The starting design is a nanobody that sits against a mostly helical face of a thioredoxin family protein from Campylobacter hepaticus. All structures here are computed, and every verdict on binding comes from a prediction of interface quality, with nothing measured.

Target sequence: MVKVLGLGCISCKTLYVKLQKLIEELNLDVKLIYITDLKLIASYNITTMPILIINEKVICYGRIPNDEKLKEFVLNNIKK

Starting nanobody, numbered sequentially along the chain: QVQLAETGGGLVQPGGARTLSCAASESIDDFVLMGWYRQAPGKPRELVAEIYLDGEINYGDSLKGRFTISRDNAANTVNLQMNNLAPEDTALYYCNAIEFKDGEVHTYWGQGTQVTVSS

This is the structural model for those sequences.
């Protein structure tokens, strides 16, 4: 499961759209969700958004990886 | 309902230039991604250029250097400057937009504008 945690900033929306495009282009069988729950976001003790989480692991936060790196993050971390 | 209207197509001579414009019926300030695709007869639709709200730009693999995409939020348009056109650029050119609003992604397509490069 791929999660984007954010409150609607441009970077947060951009990361979500990039992930959706990537998942569709590669025909990946993963679920993508956008989380705005402040209590859940606060539980990660990370103050900068967006937060990218794949299979319960924080992959990066506070920036959007370039397209090549984002693809690498997704493919390396979508283990069952 | 967002509508996208393409203009600027037509007949052009090889080596010529053309600017396509895509006008949106609503403000594009929240459109995360806008871009241009094209489809030639008998070929799959392919990415020409796309521009993100944060200013990041991507071009299709075979199109770098000849085409330039720009975004004018004040005019609610996305424009494609095409230079040094060749017969292989003959295609129906589509405007595409992706809006992320209220936790949902909405995808919009224009009807397309034909660009024909005479051989």
């Amino acid at each position: 499961m791929v999660k984007v945690l954010g409150l609607g900033c441009i970077s947060c929306k951009t990361l979500y759209v990039k992930l959706q495009k990537l998942i569709e282009e590669l025909n990946l069988d993963v679920k993508l969700i956008y989380i705005t729950d402040l209590k859940l976001i606060a539980s990660y003790n990370i103050t900068t958004m967006p937060i990218l989480i794949i299979n319960e692991k924080v992959i990066c936060y506070g920036r959007i990886p370039n397209d090549e790196k984002l693809k690498e993050f997704v493919l390396n971390n979508i283990k069952k | 309902q967002v509508q996208l209207a393409e203009t600027g197509g037509g007949l052009v001579q090889p080596g010529g230039a053309r600017t396509l414009s895509c006008a949106a019926s609503e403000s594009i300030d929240d459109f995360v991604l806008m871009g241009w695709y094209r489809q030639a007869p008998g070929k799959p639709r392919e990415l020409v250029a796309e521009i993100y709200l944060d200013g990041e730009i991507n071009y299709g693999d075979s199109l770098k250097g000849r085409f330039t995409i720009s975004r004018d939020n004040a005019a609610n348009t996305v424009n494609l400057q095409m230079n040094n056109l060749a017969p292989e650029d003959t295609a129906l050119y589509y405007c595409n937009a992706i809006e992320f609003k209220d936790g949902e992604v909405h995808t919009y397509w224009g009807q397309g504008t034909q660009v024909t490069v005479s051989s």

From the binder's CDR1, V32 lies against target K13, T14 and V17, and L33 against target K21. In CDR2, Y52 covers target T14 and K18, L53 meets target I10, and E50 and E56 form salt bridges with target K21 and K18, respectively. In CDR3, I98 rests on target V17, F100 on target K13, Y16 and Y34, and V105 on target Y16 and Q20. Every replacement below is in the binder, and each mutant is made from and compared with the best design so far.

D30Q is computed to be favorable. In CDR1, the aspartate only grazes target K13, and the glutamine has no lasting contact with the target, so the contacts do not explain the gain. Q30 is carried forward.

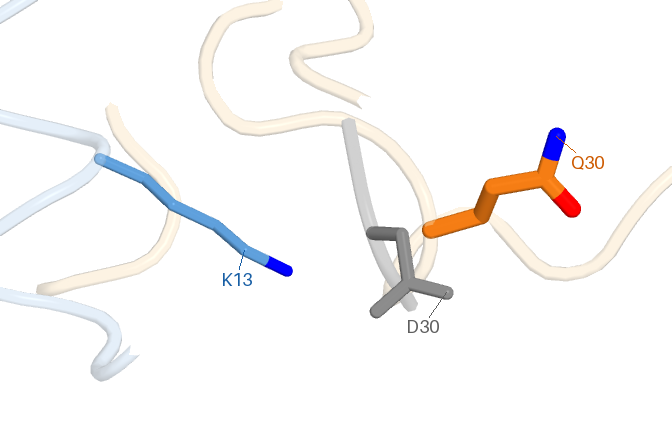
D30Q near target K13, with the old side chain in gray, the new one in orange and target residues in blue. Each close-up shows one of several predicted models, with close polar atoms joined by dashes; a bond that most other predictions lack is treated as absent in the text.

The CDR3 pair I98V+F100L is computed to be unfavorable. V98 still meets target V17, and L100 still reaches target K13, Y16 and Y34. With the same partners but smaller side chains, the loop may fill the space less well, though neither replacement can be singled out. Both are dropped.

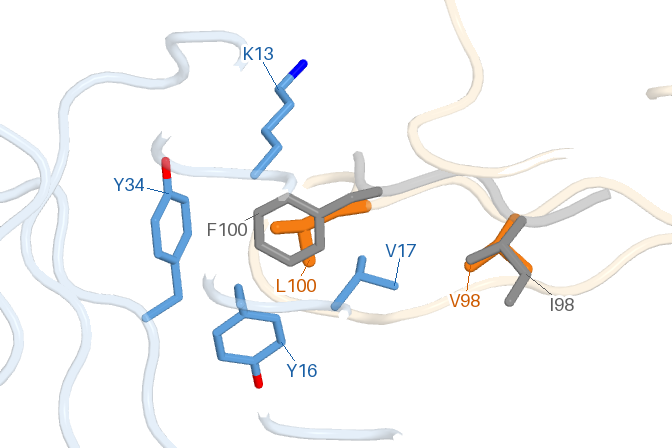
I98V+F100L with target K13, Y16, V17 and Y34.

For L33D+E50Y+Y52W, the computed effect is strongly unfavorable, and the mutant has no reliable placement on the target. It puts a charge where L33 lay against target K21, removes the salt bridge from E50 to that lysine, and enlarges the ring over target T14 and K18. Any of these could be responsible, and none is kept.

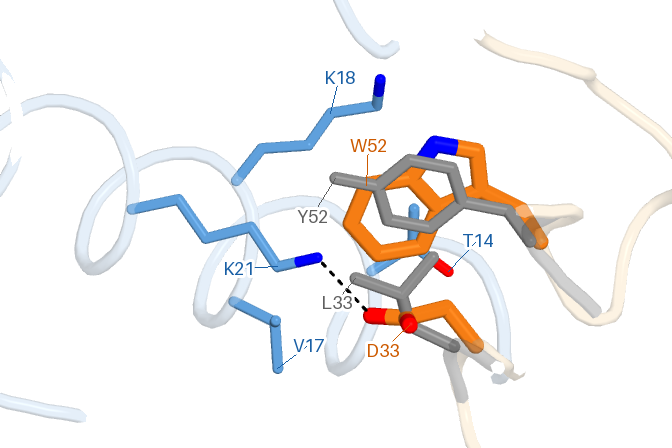
L33D and Y52W with target T14, V17, K18 and K21.

V105F, in CDR3, is computed to be favorable. The valine touched target Y16 and Q20, whereas the phenylalanine spans target K13, Y16, V17 and Y34. A broad nonpolar ring plausibly suits this patch of tyrosines, valine and lysine methylene groups. Elsewhere, binder L33 and Y52 gain contact with target V17, framework Y37 forms a hydrogen bond to target K21, and binder F100 leaves target Y16. F105 is retained.

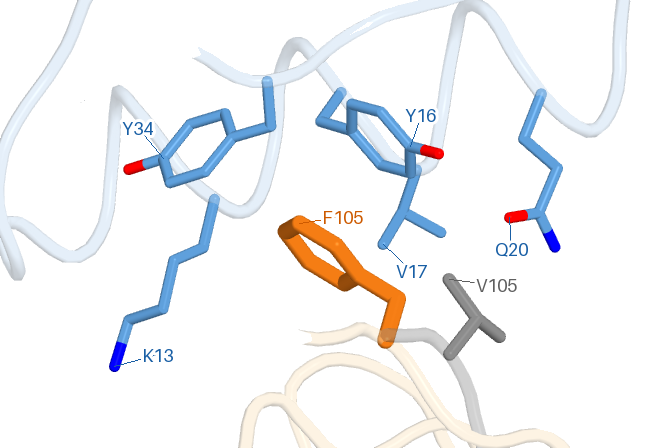
V105F among target K13, Y16, V17, Q20 and Y34.

N58K+F100Y+F105Y is computed to be highly unfavorable, leaving the binding geometry uncertain. N58, in CDR2, had only skimmed target D67, while both phenylalanines lay against target K13 and Y34. A hydroxyl on the closely surrounded ring at 105 might be hard to accommodate, but its effect cannot be separated from the others. The mutant is set aside.

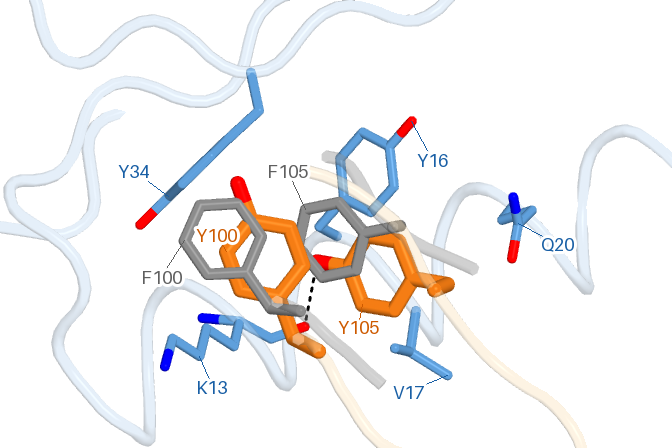
F100Y and F105Y with target K13, Y16, V17, Q20 and Y34.

The computation finds E56P+N58R, in CDR2, favorable. P56 gives up the salt bridge to target K18 and now only brushes it, but the change also removes a negative charge from beside target D67. R58 trades a faint contact with D67 for a salt bridge to target E25. Binder D54 settles against target T14 with a hydrogen bond, and binder N96 gains a hydrogen bond to target K21 as E50 loses its bridge there. A better charge match to the target's acidic residues is a reasonable reading, and both replacements go forward.

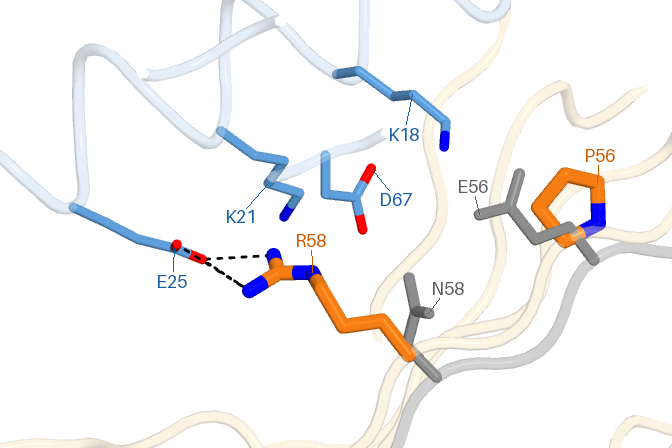
E56P+N58R with target K18, K21, E25 and D67.

I98D is computed to be strongly unfavorable, with no dependable model of the complex. The isoleucine offered a hydrocarbon surface to target V17. A carboxylate there would probably lose water without finding a polar partner in the valine, and I98 stays.

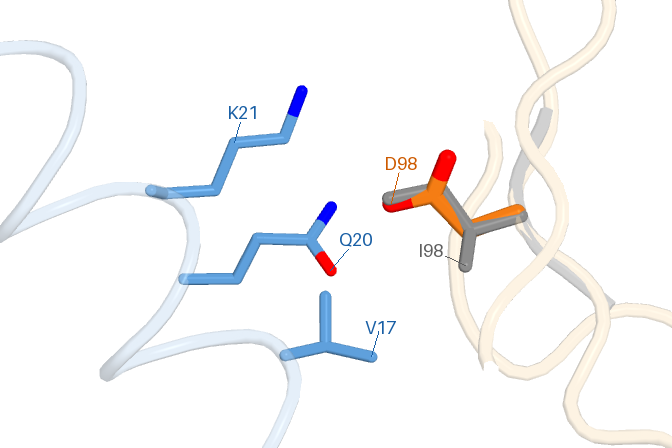
I98D, overlaid on the earlier design's pose, with target V17, Q20 and K21.

With V32K+Y52E+I98V, the prediction is very unfavorable, and no convincing arrangement emerges. All three original residues touch target V17, with V32 also against target K13 and Y52 against target T14 and K18. Introducing charges around this nonpolar center is a likely cost, although the individual shares are unknown. None is adopted.

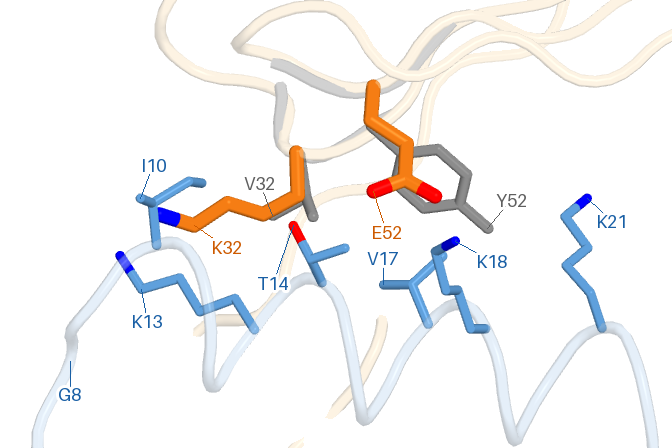
V32K and Y52E, overlaid on the earlier design's pose, with target K13, T14, V17 and K18.

P56Q+I98V is computed to be about neutral. Q56 forms a hydrogen bond to target K18 and V98 keeps the contact with target V17, while binder D54 loses its hydrogen bond and packing with target T14. Gains and losses may cancel, and valine appears tolerable at 98 in this combination. The best design so far is unchanged.

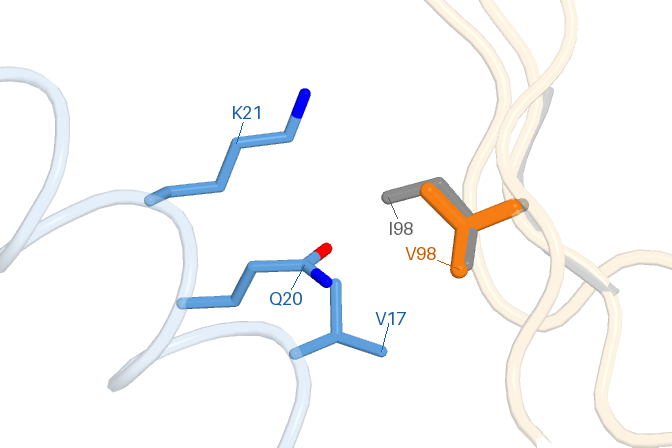
I98V with target V17, Q20 and K21.

F100L alone also makes little computed difference. Leucine meets target K13 and Y34 just as phenylalanine did, while target K21 regains its salt bridge with binder E50 and loses its hydrogen bond with binder N96. With F105 present, position 100 seems not to need an aromatic ring. F100 remains in place.

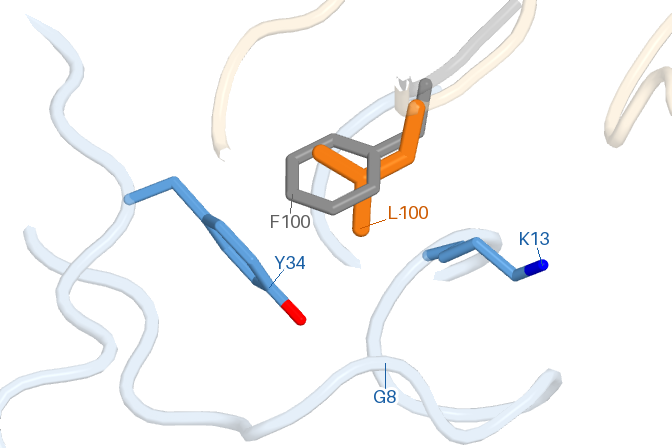
F100L with target G8, K13 and Y34.

D54E+P56R+F100Y is computed to be favorable. In CDR2, E54 only grazes target I10 and T14, where aspartate had packed against both and hydrogen-bonded to T14. The long side chain of R56 reaches I64 in a target loop, and Y100 keeps the contacts with target K13 and Y34. The new contact with I64 may outweigh what is lost at 54, but no replacement is tested alone. All three are carried forward.

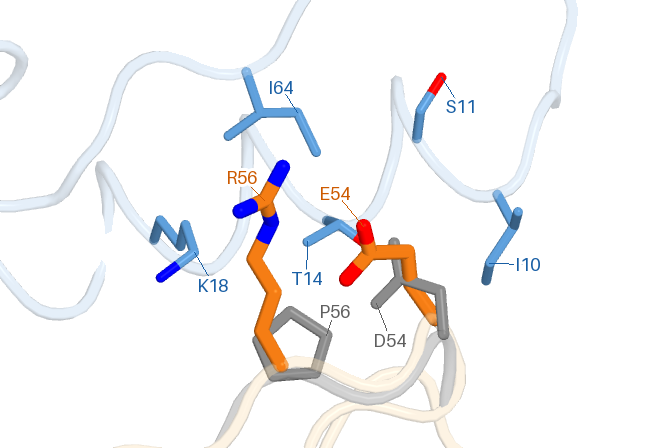
D54E and P56R with target I10, S11, T14, K18 and I64.

L33I is computed to be sharply unfavorable, and the binder's position becomes uncertain. Leucine lies against target V17 and K21. Isoleucine is just as large and nonpolar but branches nearer the backbone, which suggests that shape matters here. L33 is kept.

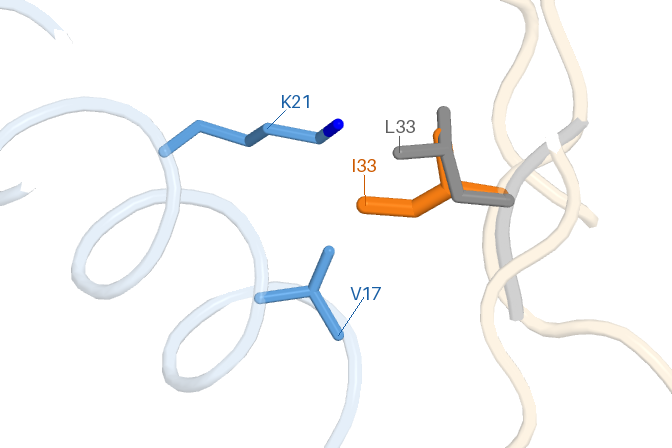
L33I, overlaid on the earlier design's pose, with target V17 and K21.

The reversion F105V proves strongly unfavorable in the computation and yields no trustworthy complex. Valine is presumably too short to replace the ring across target K13, Y16, V17 and Y34. Since the starting design docks with valine here, the interface seems to have grown dependent on F105, which stays.

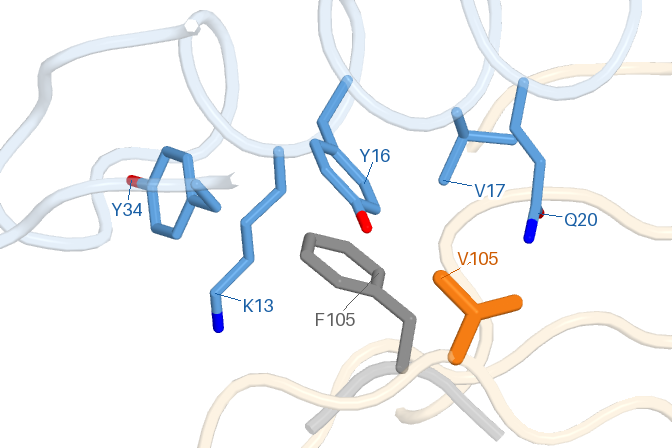
F105V with target K13, Y16, V17, Q20 and Y34.

L33N+E50R is computed to be heavily unfavorable, with no clear binding mode. Asparagine replaces the leucine on target V17 and K21 with a polar amide. E50 by now only skims K21, but arginine would bring a like charge near that lysine. Either could do harm, and both are discarded.

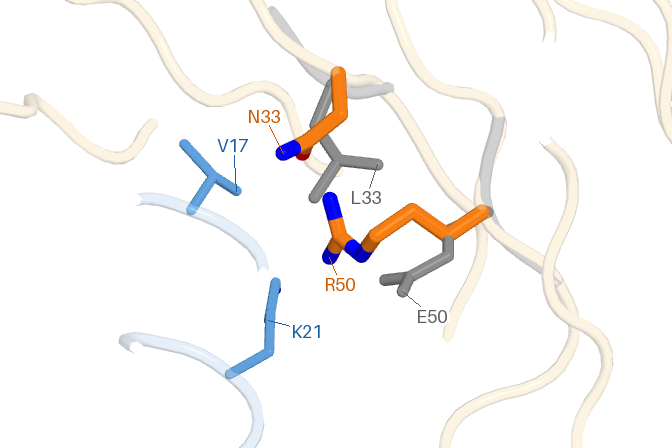
L33N+E50R, overlaid on the earlier design's pose, with target V17 and K21.

For E54V, the computed result is strongly unfavorable, and the docking is no longer reliable. The glutamate has only marginal contact with target I10 and T14, so the contacts do not account for so large a loss. A branched, nonpolar residue may disturb the CDR2 loop, which accepts both aspartate and glutamate here. E54 is retained.

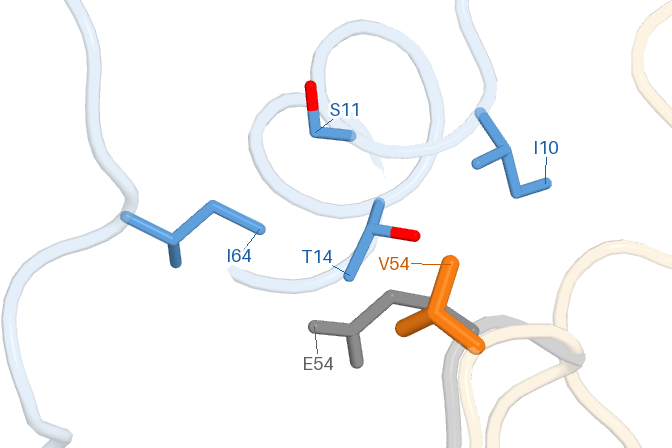
E54V, overlaid on the earlier design's pose, with target I10, S11, T14 and I64.

I98L is computed to be very unfavorable, and the model cannot place the binder with confidence. Isoleucine and valine both sit against target V17 and both branch at the beta carbon, unlike leucine or aspartate. The site may therefore need that shape as well as a nonpolar surface. I98 stays.

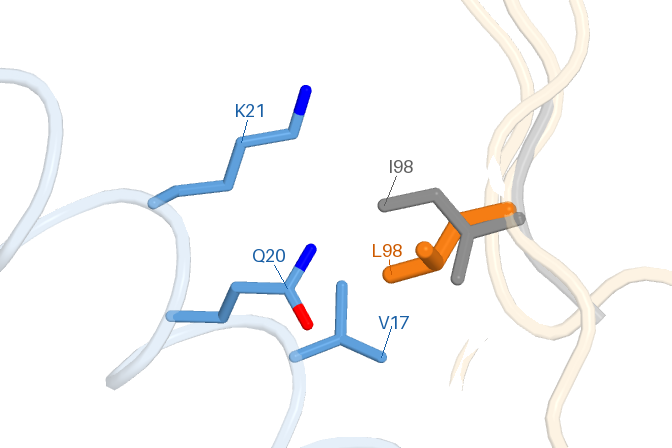
I98L, overlaid on the earlier design's pose, with target V17, Q20 and K21.

Y52S is likewise computed to be strongly unfavorable, without a well-defined complex. Tyrosine stretches across target T14, V17 and K18, and serine keeps a hydroxyl but has no ring. The lost packing surface is the probable cause, and Y52 is kept.

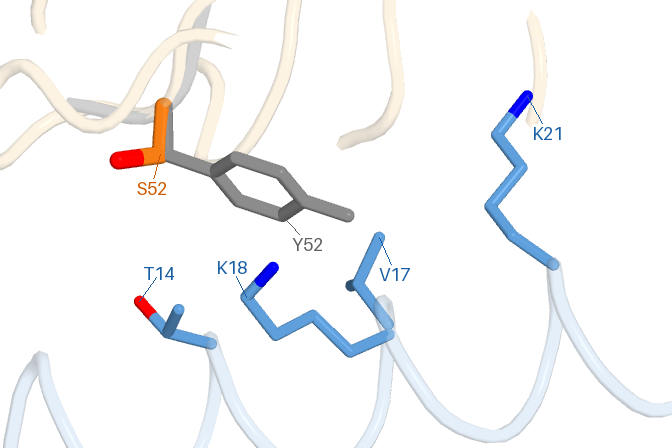
Y52S, overlaid on the earlier design's pose, with target T14, V17, K18 and K21.

The best design overall carries D30Q+D54E+E56R+N58R+F100Y+V105F. It is computed to be far more favorable than the start, although confidence in its predicted interface is only moderate.

Final sequence: QVQLAETGGGLVQPGGARTLSCAASESIDQFVLMGWYRQAPGKPRELVAEIYLEGRIRYGDSLKGRFTISRDNAANTVNLQMNNLAPEDTALYYCNAIEYKDGEFHTYWGQGTQVTVSS

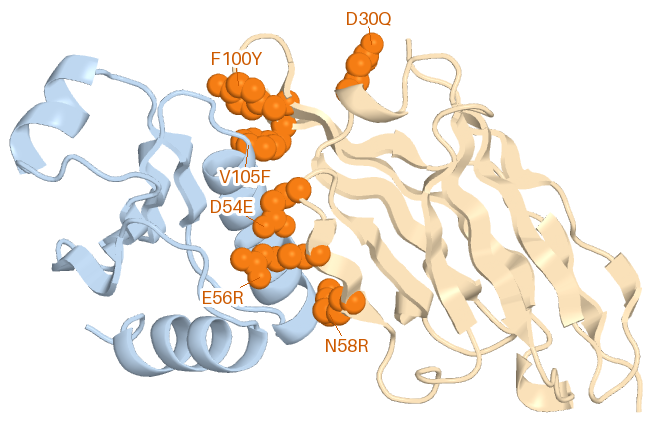
The final complex, with the target in pale blue, the binder in pale orange and side chains that differ from the start as orange spheres.

On this target, the predictions favor a closely fitted, largely nonpolar cover over V17 and its neighbors. The binder supplies it with valine at 32, leucine at 33, tyrosine at 52, a beta-branched hydrocarbon at 98 and phenylalanine at 105, whose ring also reaches target K13, Y16 and Y34. Binder position 100 is more permissive, accepting phenylalanine, tyrosine or leucine in suitable surroundings, and L53 covers target I10.

Around that center, the favored design pairs R58 with target E25, lays R56 against target I64, keeps an acidic residue at 54, and offers hydrogen bonds to target K21 from Y37 and N96. The predictions argue against placing charges against target V17, shrinking the rings at binder 52 or 105, putting valine at 54, and exchanging leucine and isoleucine at 33 or 98.